# Side-chain swaps in a minibinder against a SigE sigma factor

A phenylalanine flanked by leucines, valines and a second aromatic ring marks the binder's site on this target, a SigE family RNA polymerase sigma factor. The 67-residue starting design lays its fourth helix along this nonpolar surface.

Target sequence: MREQPDYVAYVRERSPRLLRTAYLLCRDWALAEDLLQATLVKAWRAWRRIEADPDPYVYRILVNTHASWTRRRWRGERPTERPADGPDPADGIGAAEDKAVLWDALGRLPHRQRATVVLRFFEDLSEPQVAAALGCSVGTVKSQTSKALAKLRVDPSVLASASREGE

Starting binder: MSIEEILEKNADNPGRAFREAARYLEENGPDEETKKEIREYLREQVLTADPETAIVLFVYFIQLLAR

Backbone model:
């Protein structure tokens, strides 16, 4: 007999991490909150059908909902805010200009490539787990990861600047 | 010093952690065990940093994992 996972407990426990996943996809905190809310509503509607670990199902809903929003040319059209100058919690990352370059790089990834690297490297899912969440083959996950990483490469001069500070 | 020790020593300074991890990879070559430790560090930092910093750290550290 399948034990029904408790939806309220799941939401309480997982929302902080899922919000960060949504934020890495959206790069807009208000949009990420909307995405998480929409995802959890959809998960609630399907909750009775979830037989075991809800995470894979929730990841699929999250990614599909985000993809649907980007396909509709979502009307929140304001550019995602770039990091501003100010106290930097990630001390030693470098100048604000370098942070803006890094921030923009994630946003330039096509949706599937961005979702792939976020699930692979933030959620630490295996390639088969990502394939299941995205509804694609493991081979597709491998190629999308490779393409995304190639696009995220940063100018070595930014890295050399960070090295100098470490001496 | 092991990669784990480098990352633990710099838990409160991700910029230094990045620089030291990059140096470690250059001197010792990339291997999956080292990349696994760097991934674990990255997840912790992304979970706890303010939102804008989390994106920057994610993009920054993933470059160490690119090979």
């Amino acid at each position: 007999m399948r034990e029904q996972p408790d939806y309220v407990a799941y939401v309480r426990e997982r929302s902080p991490r899922l919000l960060r996943t949504a934020y890495l996809l959206c790069r807009d905190w208000a949009l990420a909150e909307d995405l998480l809310q929409a995802t959890l509503v959809k998960a609630w509607r399907a909750w009775r059908r979830i037989e075991a670990d809800p995470d894979p199902y929730v990841y699929r809903i999250l990614v599909n909902t985000h993809a649907s929003w980007t396909r509709r040319r979502w009307r929140g059209e304001r550019p995602t805010e770039r990091p501003a100058d100010g106290p930097d919690p990630a001390d030693g990352i470098g100048a604000a200009e370098d942070k803006a370059v890094l921030w923009d790089a994630l946003g330039r990834l096509p949706h599937r490539q961005r979702a792939t690297v976020v699930l692979r490297f933030f959620e630490d899912l295996s390639e088969p787990q990502v394939a299941a969440a995205l509804g694609c083959s493991v081979g597709t996950v491998k190629s999308q990861t490779s393409k995304a990483l190639a696009k995220l490469r940063v100018d070595p001069s930014v890295l050399a600047s960070a090295s100098r500070e470490g001496e | 010093m092991s990669i784990e020790e480098i990352l633990e020593k710099n838990a409160d300074n991700p910029g230094r952690a990045f620089r030291e991890a990059a140096r470690y990879l250059e001197e010792n070559g990339p291997d999956e065990e080292t990349k696994k430790e760097i991934r674990e560090y990255l997840r912790e930092q992304v979970l706890t940093a303010d939102p804008e910093t989390a994106i920057v750290l994610f993009v920054y550290f993933i470059q160490l994992l690119a090979r």

Every structure and every verdict on binding here comes from computation, not experiment. Each round makes one or two swaps in the reference, the best design so far, and is compared with it. Swaps carry forward only when their variant becomes the reference.

## Round 1: Y60E

Q: What happens when binder Tyr60 becomes glutamate?

A: The swap is predicted to be strongly deleterious. Tyr60, on helix 4, rests against target Leu102 and Leu159, whereas the variant has no reliable placement. A charge probably suits those leucines poorly.

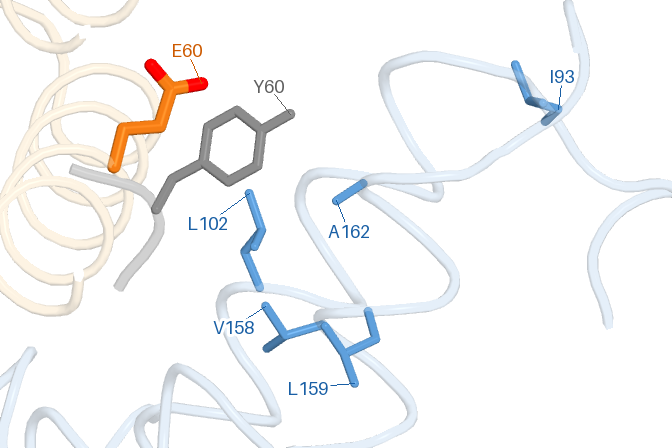
Y60E, with the old side chain gray, the new one orange, and target residues including Leu102 and Leu159 blue. In every panel, a dashed line is a polar contact in that particular model; only those that persist from model to model count as bonds in the text.

## Round 2: A49G and F58D

Q: How does the binder fare with glycine at loop position 49 and aspartate at 58?

A: The modelled interaction gets much weaker, leaving no dependable complex. Binder Ala49 normally hydrogen-bonds through its backbone to target Arg20, while Phe58 on helix 4 nestles among target Leu24, Leu106, Val117, Val118, Phe121 and Phe122. Burying a charge is likely costly, and glycine may also loosen the loop.

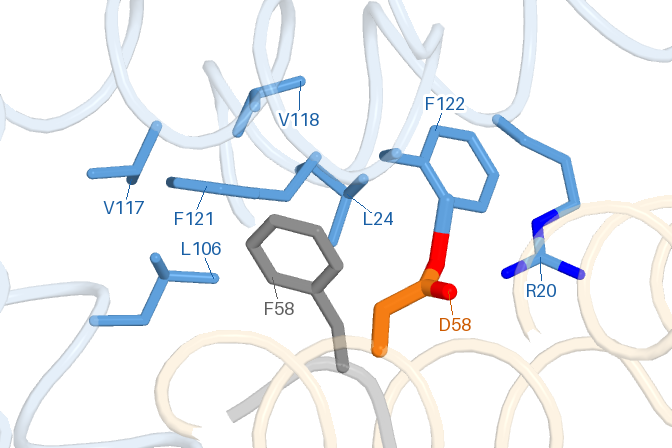
F58D among target residues including Leu24, Phe121 and Phe122.

## Round 3: I62K and Q63E

Q: What do adjacent opposite charges do on helix 4?

A: They are predicted to impair binding severely. In the reference, binder Ile62 meets target Val117, Phe121, Leu149 and Leu152, and Gln63 hydrogen-bonds to the target's Val154 backbone. The variant docks unconvincingly, perhaps because lysine disrupts nonpolar packing, glutamate cannot donate that bond, or both.

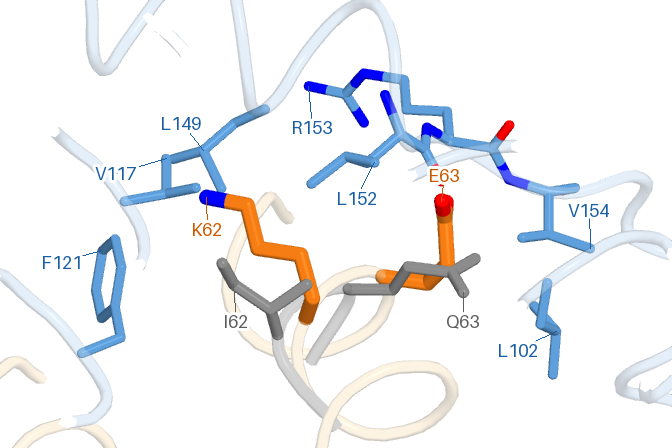
I62K and Q63E laid onto the earlier design's pose, near target Phe121, Leu152 and Val154.

## Round 4: A49G and F58M

Q: What if the loop glycine comes with methionine at 58?

A: This pair is predicted to be highly deleterious, and its position on the target is uncertain. Methionine is nonpolar but may not fill the pocket beside target Phe121 as a ring does. Glycine's share of the loss remains unknown.

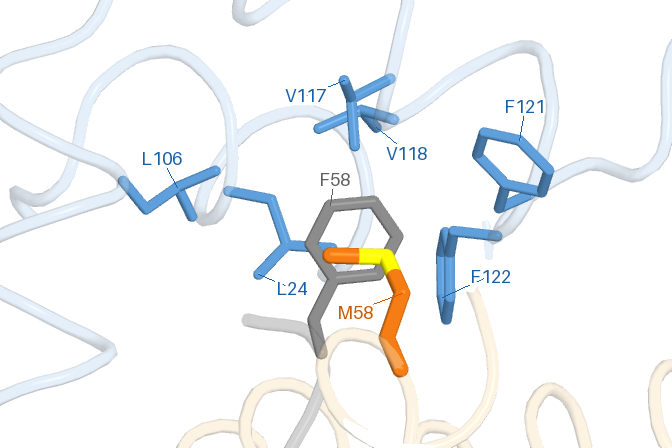
F58M beside target Leu106, Val118 and Phe121.

## Round 5: P51M

Q: How does methionine compare with proline near the start of helix 4?

A: Predicted binding falls sharply. Binder Pro51 lies against target Tyr23 and Trp29; with methionine, no trustworthy arrangement emerges. Proline's compact ring may both fit those aromatics and steady the start of the helix.

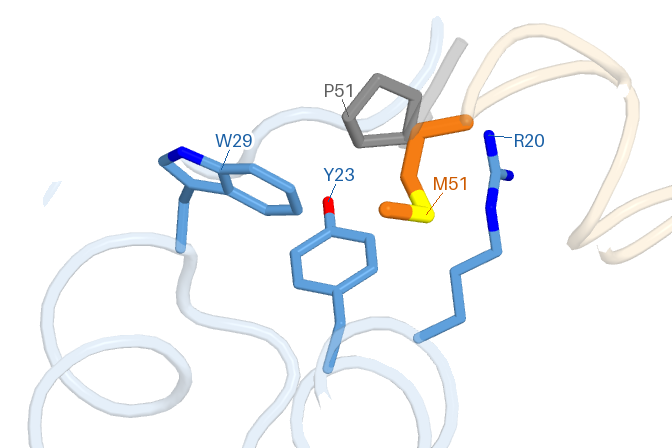
P51M with target Arg20, Tyr23 and Trp29.

## Round 6: A11R and E52S

Q: What follows from arginine at loop position 11 and serine at 52 on helix 4?

A: The pair is predicted to be beneficial and becomes the reference. Binder residue 11 makes no lasting target contact before or after. Glu52 lies against target Pro83, whereas Ser52 only brushes target Tyr23 and Trp103, and binder Gln63 loses its packing against target Val154. These contacts do not explain the gain.

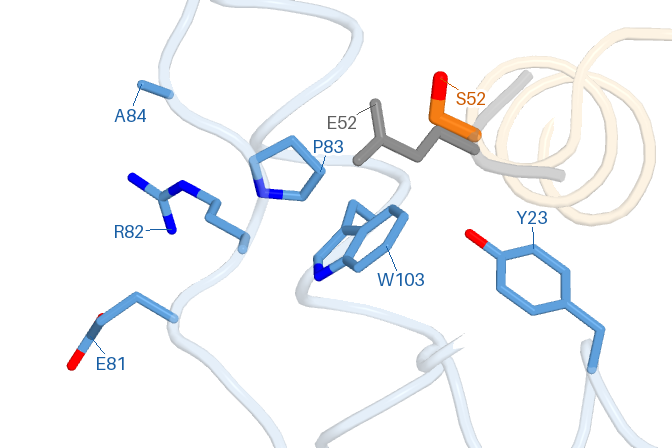
E52S near target Tyr23, Pro83 and Trp103.

## Round 7: P51D and V59I

Q: How does helix 4 respond to aspartate at 51 and isoleucine at 59?

A: The modelled interaction becomes far weaker, with no settled docking. Binder Pro51 otherwise meets target Tyr23 and Trp29, and Val59 meets target Leu102. Either the new charge or the extra bulk could be responsible.

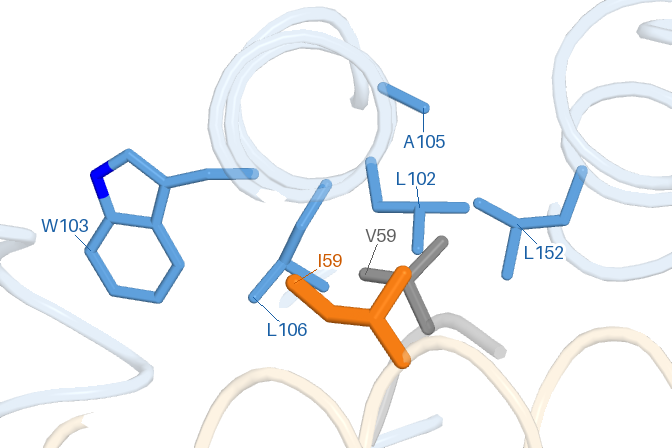
V59I with target Leu102, Leu106 and Leu152.

## Round 8: F18R and V46H

Q: What about arginine at 18 on helix 2 with histidine at 46 on helix 3?

A: Together they are predicted to impair binding greatly. Binder Phe18 touches target Leu159, while Val46 touches target Phe122 and hydrogen-bonds through its backbone to target Arg20. Both nonpolar contacts may suffer, but the variant cannot be placed reliably enough to tell.

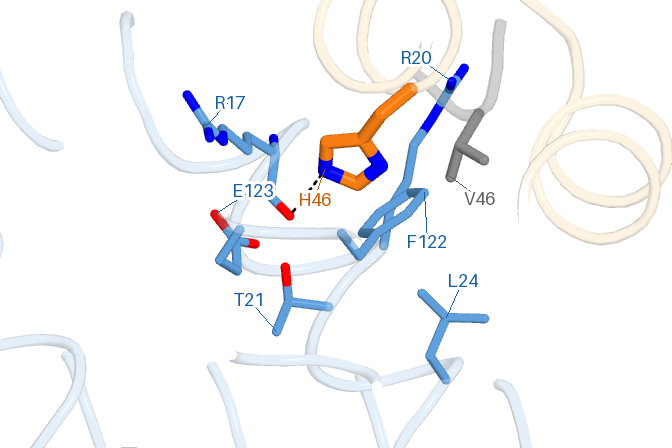
V46H near target Arg20, Leu24 and Phe122.

## Round 9: V56T

Q: Does it matter if a hydroxyl replaces a methyl group of binder Val56?

A: Yes, the swap is predicted to be deleterious. This helix 4 valine sits against target Ile93, Lys99 and Leu102, while threonine merely grazes Lys99. Their shapes are similar, so polarity is the likely cause.

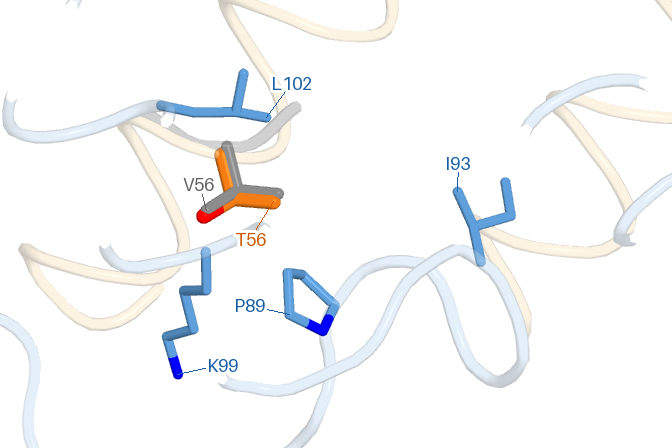
V56T with target Ile93, Lys99 and Leu102.

## Round 10: V59R and L65K

Q: What is the effect of positive charges at 59 and 65 on helix 4?

A: A large loss of binding is predicted, and no clear bound arrangement remains. Binder Val59 and Leu65 normally cover target Leu102 and Phe121 respectively, nonpolar partners that probably offer little to charged groups.

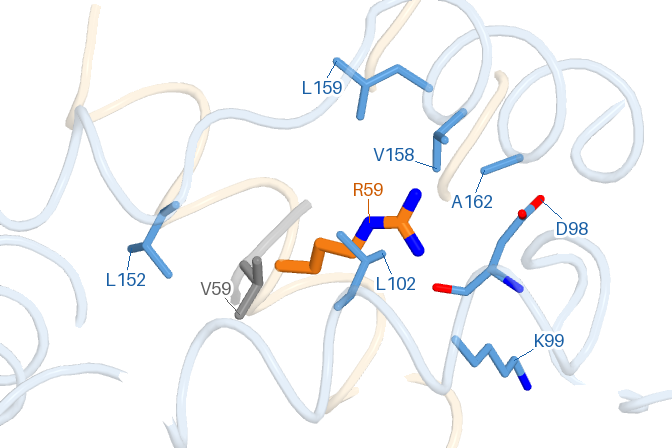
V59R laid onto the earlier design's pose, near target Lys99, Leu102 and Leu152.

## Round 11: I62V and Q63K

Q: How do valine at 62 and lysine at 63 fare?

A: They are predicted to be strongly deleterious. In the reference, binder Ile62 contacts target Phe121, Leu149 and Leu152, and Gln63 hydrogen-bonds to that last leucine's backbone. Valine may leave a gap and lysine may miss the bond, though the variant's geometry is unresolved.

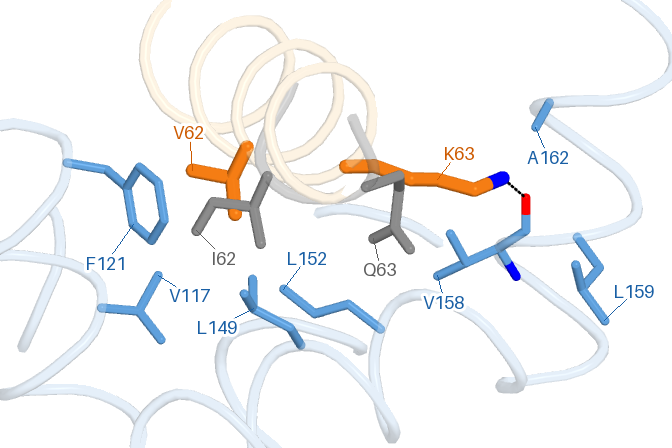
I62V and Q63K beside target Phe121, Leu149 and Leu152.

## Round 12: I55P

Q: What does proline do in place of binder Ile55?

A: The modelled interaction weakens greatly. Isoleucine reaches target Tyr23, Arg27, Trp103 and Leu106; proline keeps the aromatics and adds Leu24 but loses Arg27 and Leu106. Binder Pro51 gains a backbone hydrogen bond to target Tyr23, which lost packing and strain in helix 4 plausibly outweigh.

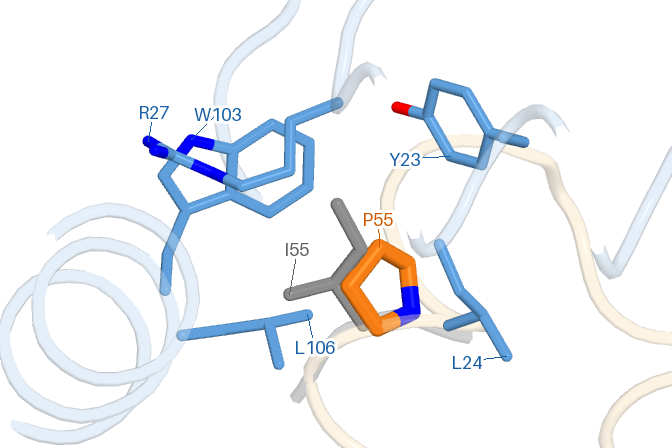
I55P among target Tyr23, Leu24, Arg27, Trp103 and Leu106.

## Round 13: F18H and Q63N

Q: What comes of histidine at 18 with asparagine at 63?

A: The swaps are predicted to improve binding, and both enter the reference. His18 gives up phenylalanine's contact with target Leu159. Asn63 keeps the hydrogen bond to the target's Leu152 backbone, adds one to its Val154 backbone, and rests against its Arg153 and Leu159. The shorter amide may fit better, although neither swap is tested alone.

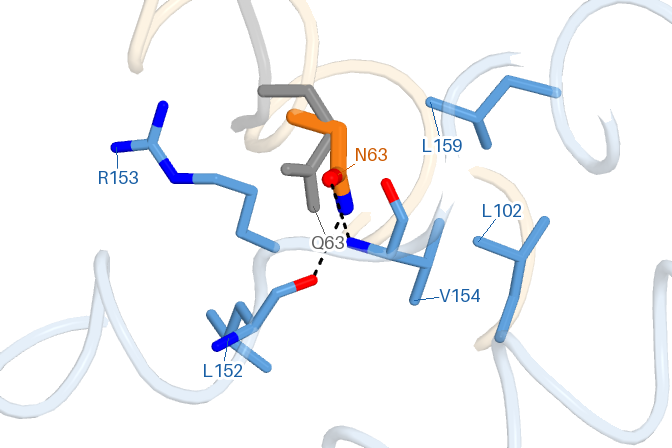
Q63N with target Leu152, Arg153, Val154 and Leu159.

## Round 14: V59W

Q: What if binder Val59 grows into tryptophan?

A: The swap is predicted to be highly deleterious. Valine fits among target Leu102, Leu106 and Leu152, while the variant finds no convincing seat. The indole is probably too large for this space.

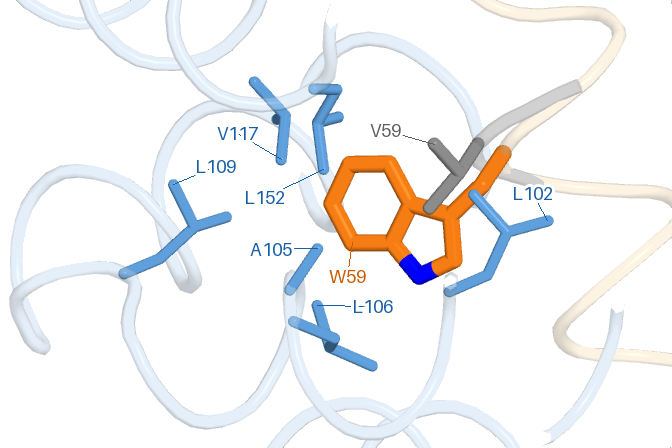
V59W among target Leu102, Leu106 and Leu152.

## Round 15: D50K

Q: What does reversing the charge at loop position 50 do?

A: It is predicted to impair binding severely and leaves the docking uncertain. Binder Asp50 only skims target Arg20, so direct contact explains little. Lysine might repel that arginine, or aspartate might cap helix 4.

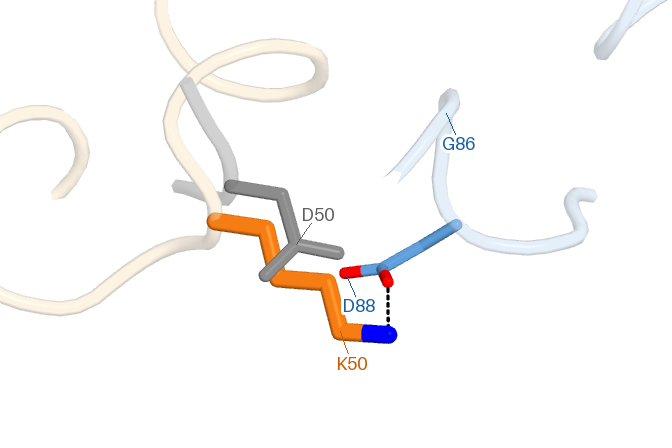
D50K with target Gly86 and Asp88.

## Round 16: V56Y and N63L

Q: How do tyrosine at 56 and leucine at 63 affect the binder?

A: The modelled interaction gets much weaker, and no credible complex forms. Tyrosine may crowd valine's target neighbours Ile93, Lys99 and Leu102, while leucine's side chain cannot reproduce asparagine's hydrogen bonds to the target backbone.

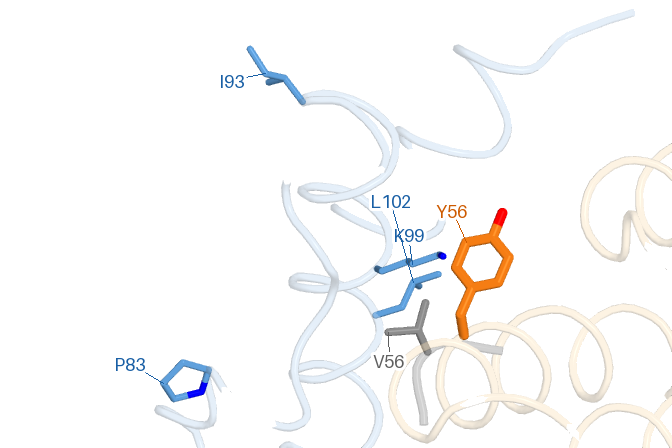
V56Y near target Ile93, Lys99 and Leu102.

## Round 17: V56A

Q: And if binder Val56 shrinks to alanine?

A: Predicted binding drops steeply. Alanine still meets target Lys99 and Leu102 but no longer Ile93. Binder Thr53 gains a hydrogen bond to target Lys99, while binder Arg19 loses one to the target's Gly92 backbone. Valine's bulk appears to matter.

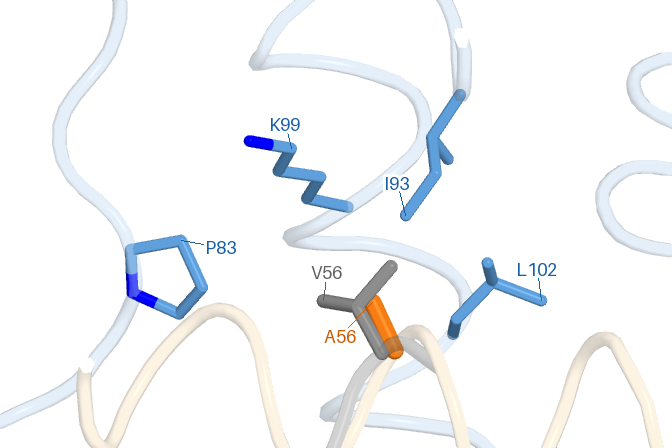
V56A beside target Ile93, Lys99 and Leu102.

## Round 18: S52E and V59L

Q: What happens when glutamate returns to 52 and leucine takes 59?

A: The combination is predicted to be strongly deleterious. Residue 52 trades light contacts with target Tyr23, Glu81 and Trp103 for one with Trp29, and residue 59 exchanges target Leu152 for Trp103. The binder shifts, losing hydrogen bonds to the backbone of target Gly92 and Asp91. Leucine may displace the helix, but glutamate could contribute.

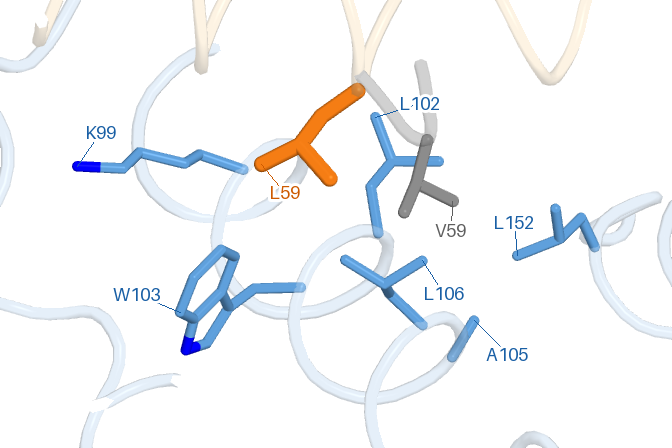
V59L with target Leu102, Trp103, Leu106 and Leu152.

## Round 19: Y60M

Q: How does methionine compare with binder Tyr60?

A: The modelled interaction gets stronger, making this the reference. Met60 keeps target Leu102 and Leu159 and trades Ile93 for Ala162 and Ser163. Binder Arg19 moves its hydrogen bond from the backbone of target Gly92 to that of Ser163, nearing the like-charged Arg164. Binder Gly15 and Leu47 lose contacts with target Asp91 and Phe122 respectively. A flexible nonpolar chain may suit the target helix around Leu159 well enough to offset these costs.

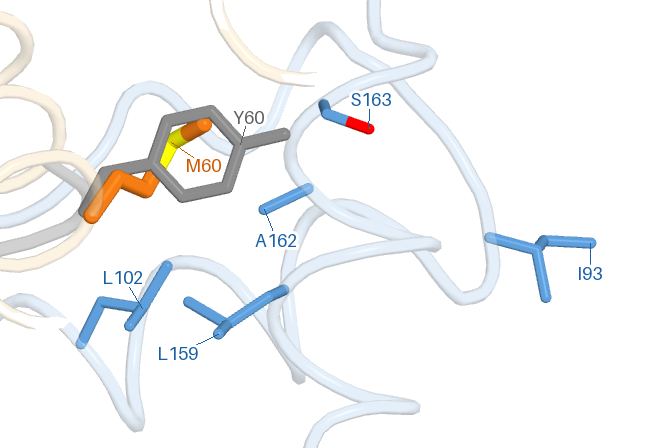
Y60M among target Leu102, Leu159, Ala162 and Ser163.

## The resulting design

The best design comes from round 19 and carries A11R, F18H, E52S, Y60M and Q63N. Its predicted binding is far better than the starting design's, and its interface is modelled with confidence.

Final binder: MSIEEILEKNRDNPGRAHREAARYLEENGPDEETKKEIREYLREQVLTADPSTAIVLFVMFINLLAR

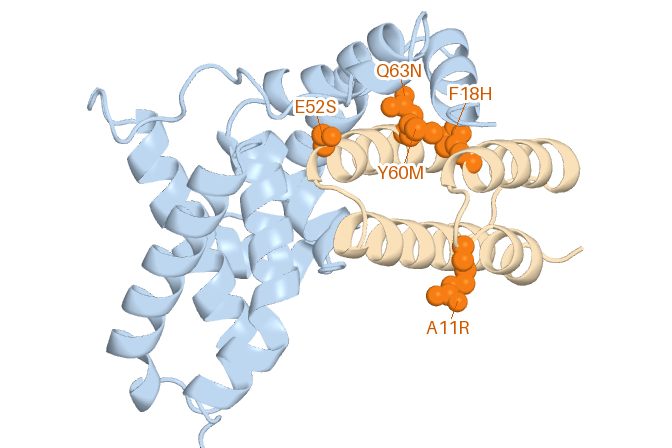
The final complex, with the target pale blue, the binder pale orange and side chains that differ from the start as orange spheres.

## What does this target want from a binder?

The predictions favor a closely fitted nonpolar face on helix 4. Binder Phe58 supplies an aromatic ring beside target Phe121 and Phe122, supported by aliphatic Ile55, Ile62 and Leu65, while Pro51 meets target Tyr23 and Trp29. Valine is preferred at binder positions 56 and 59, and methionine at 60.

At the edges, the favored design has binder Asn63 bonding to the target backbone, Arg43 pairing with target Asp124, and backbone groups just before Asp50 engaging target Arg20. Asn63, like Arg11, His18 and Ser52, is supported only as part of a pair.

The predictions argue against charges on the nonpolar face, proline at 55, a smaller or polar residue at 56, extra bulk at 59 and lysine at 50.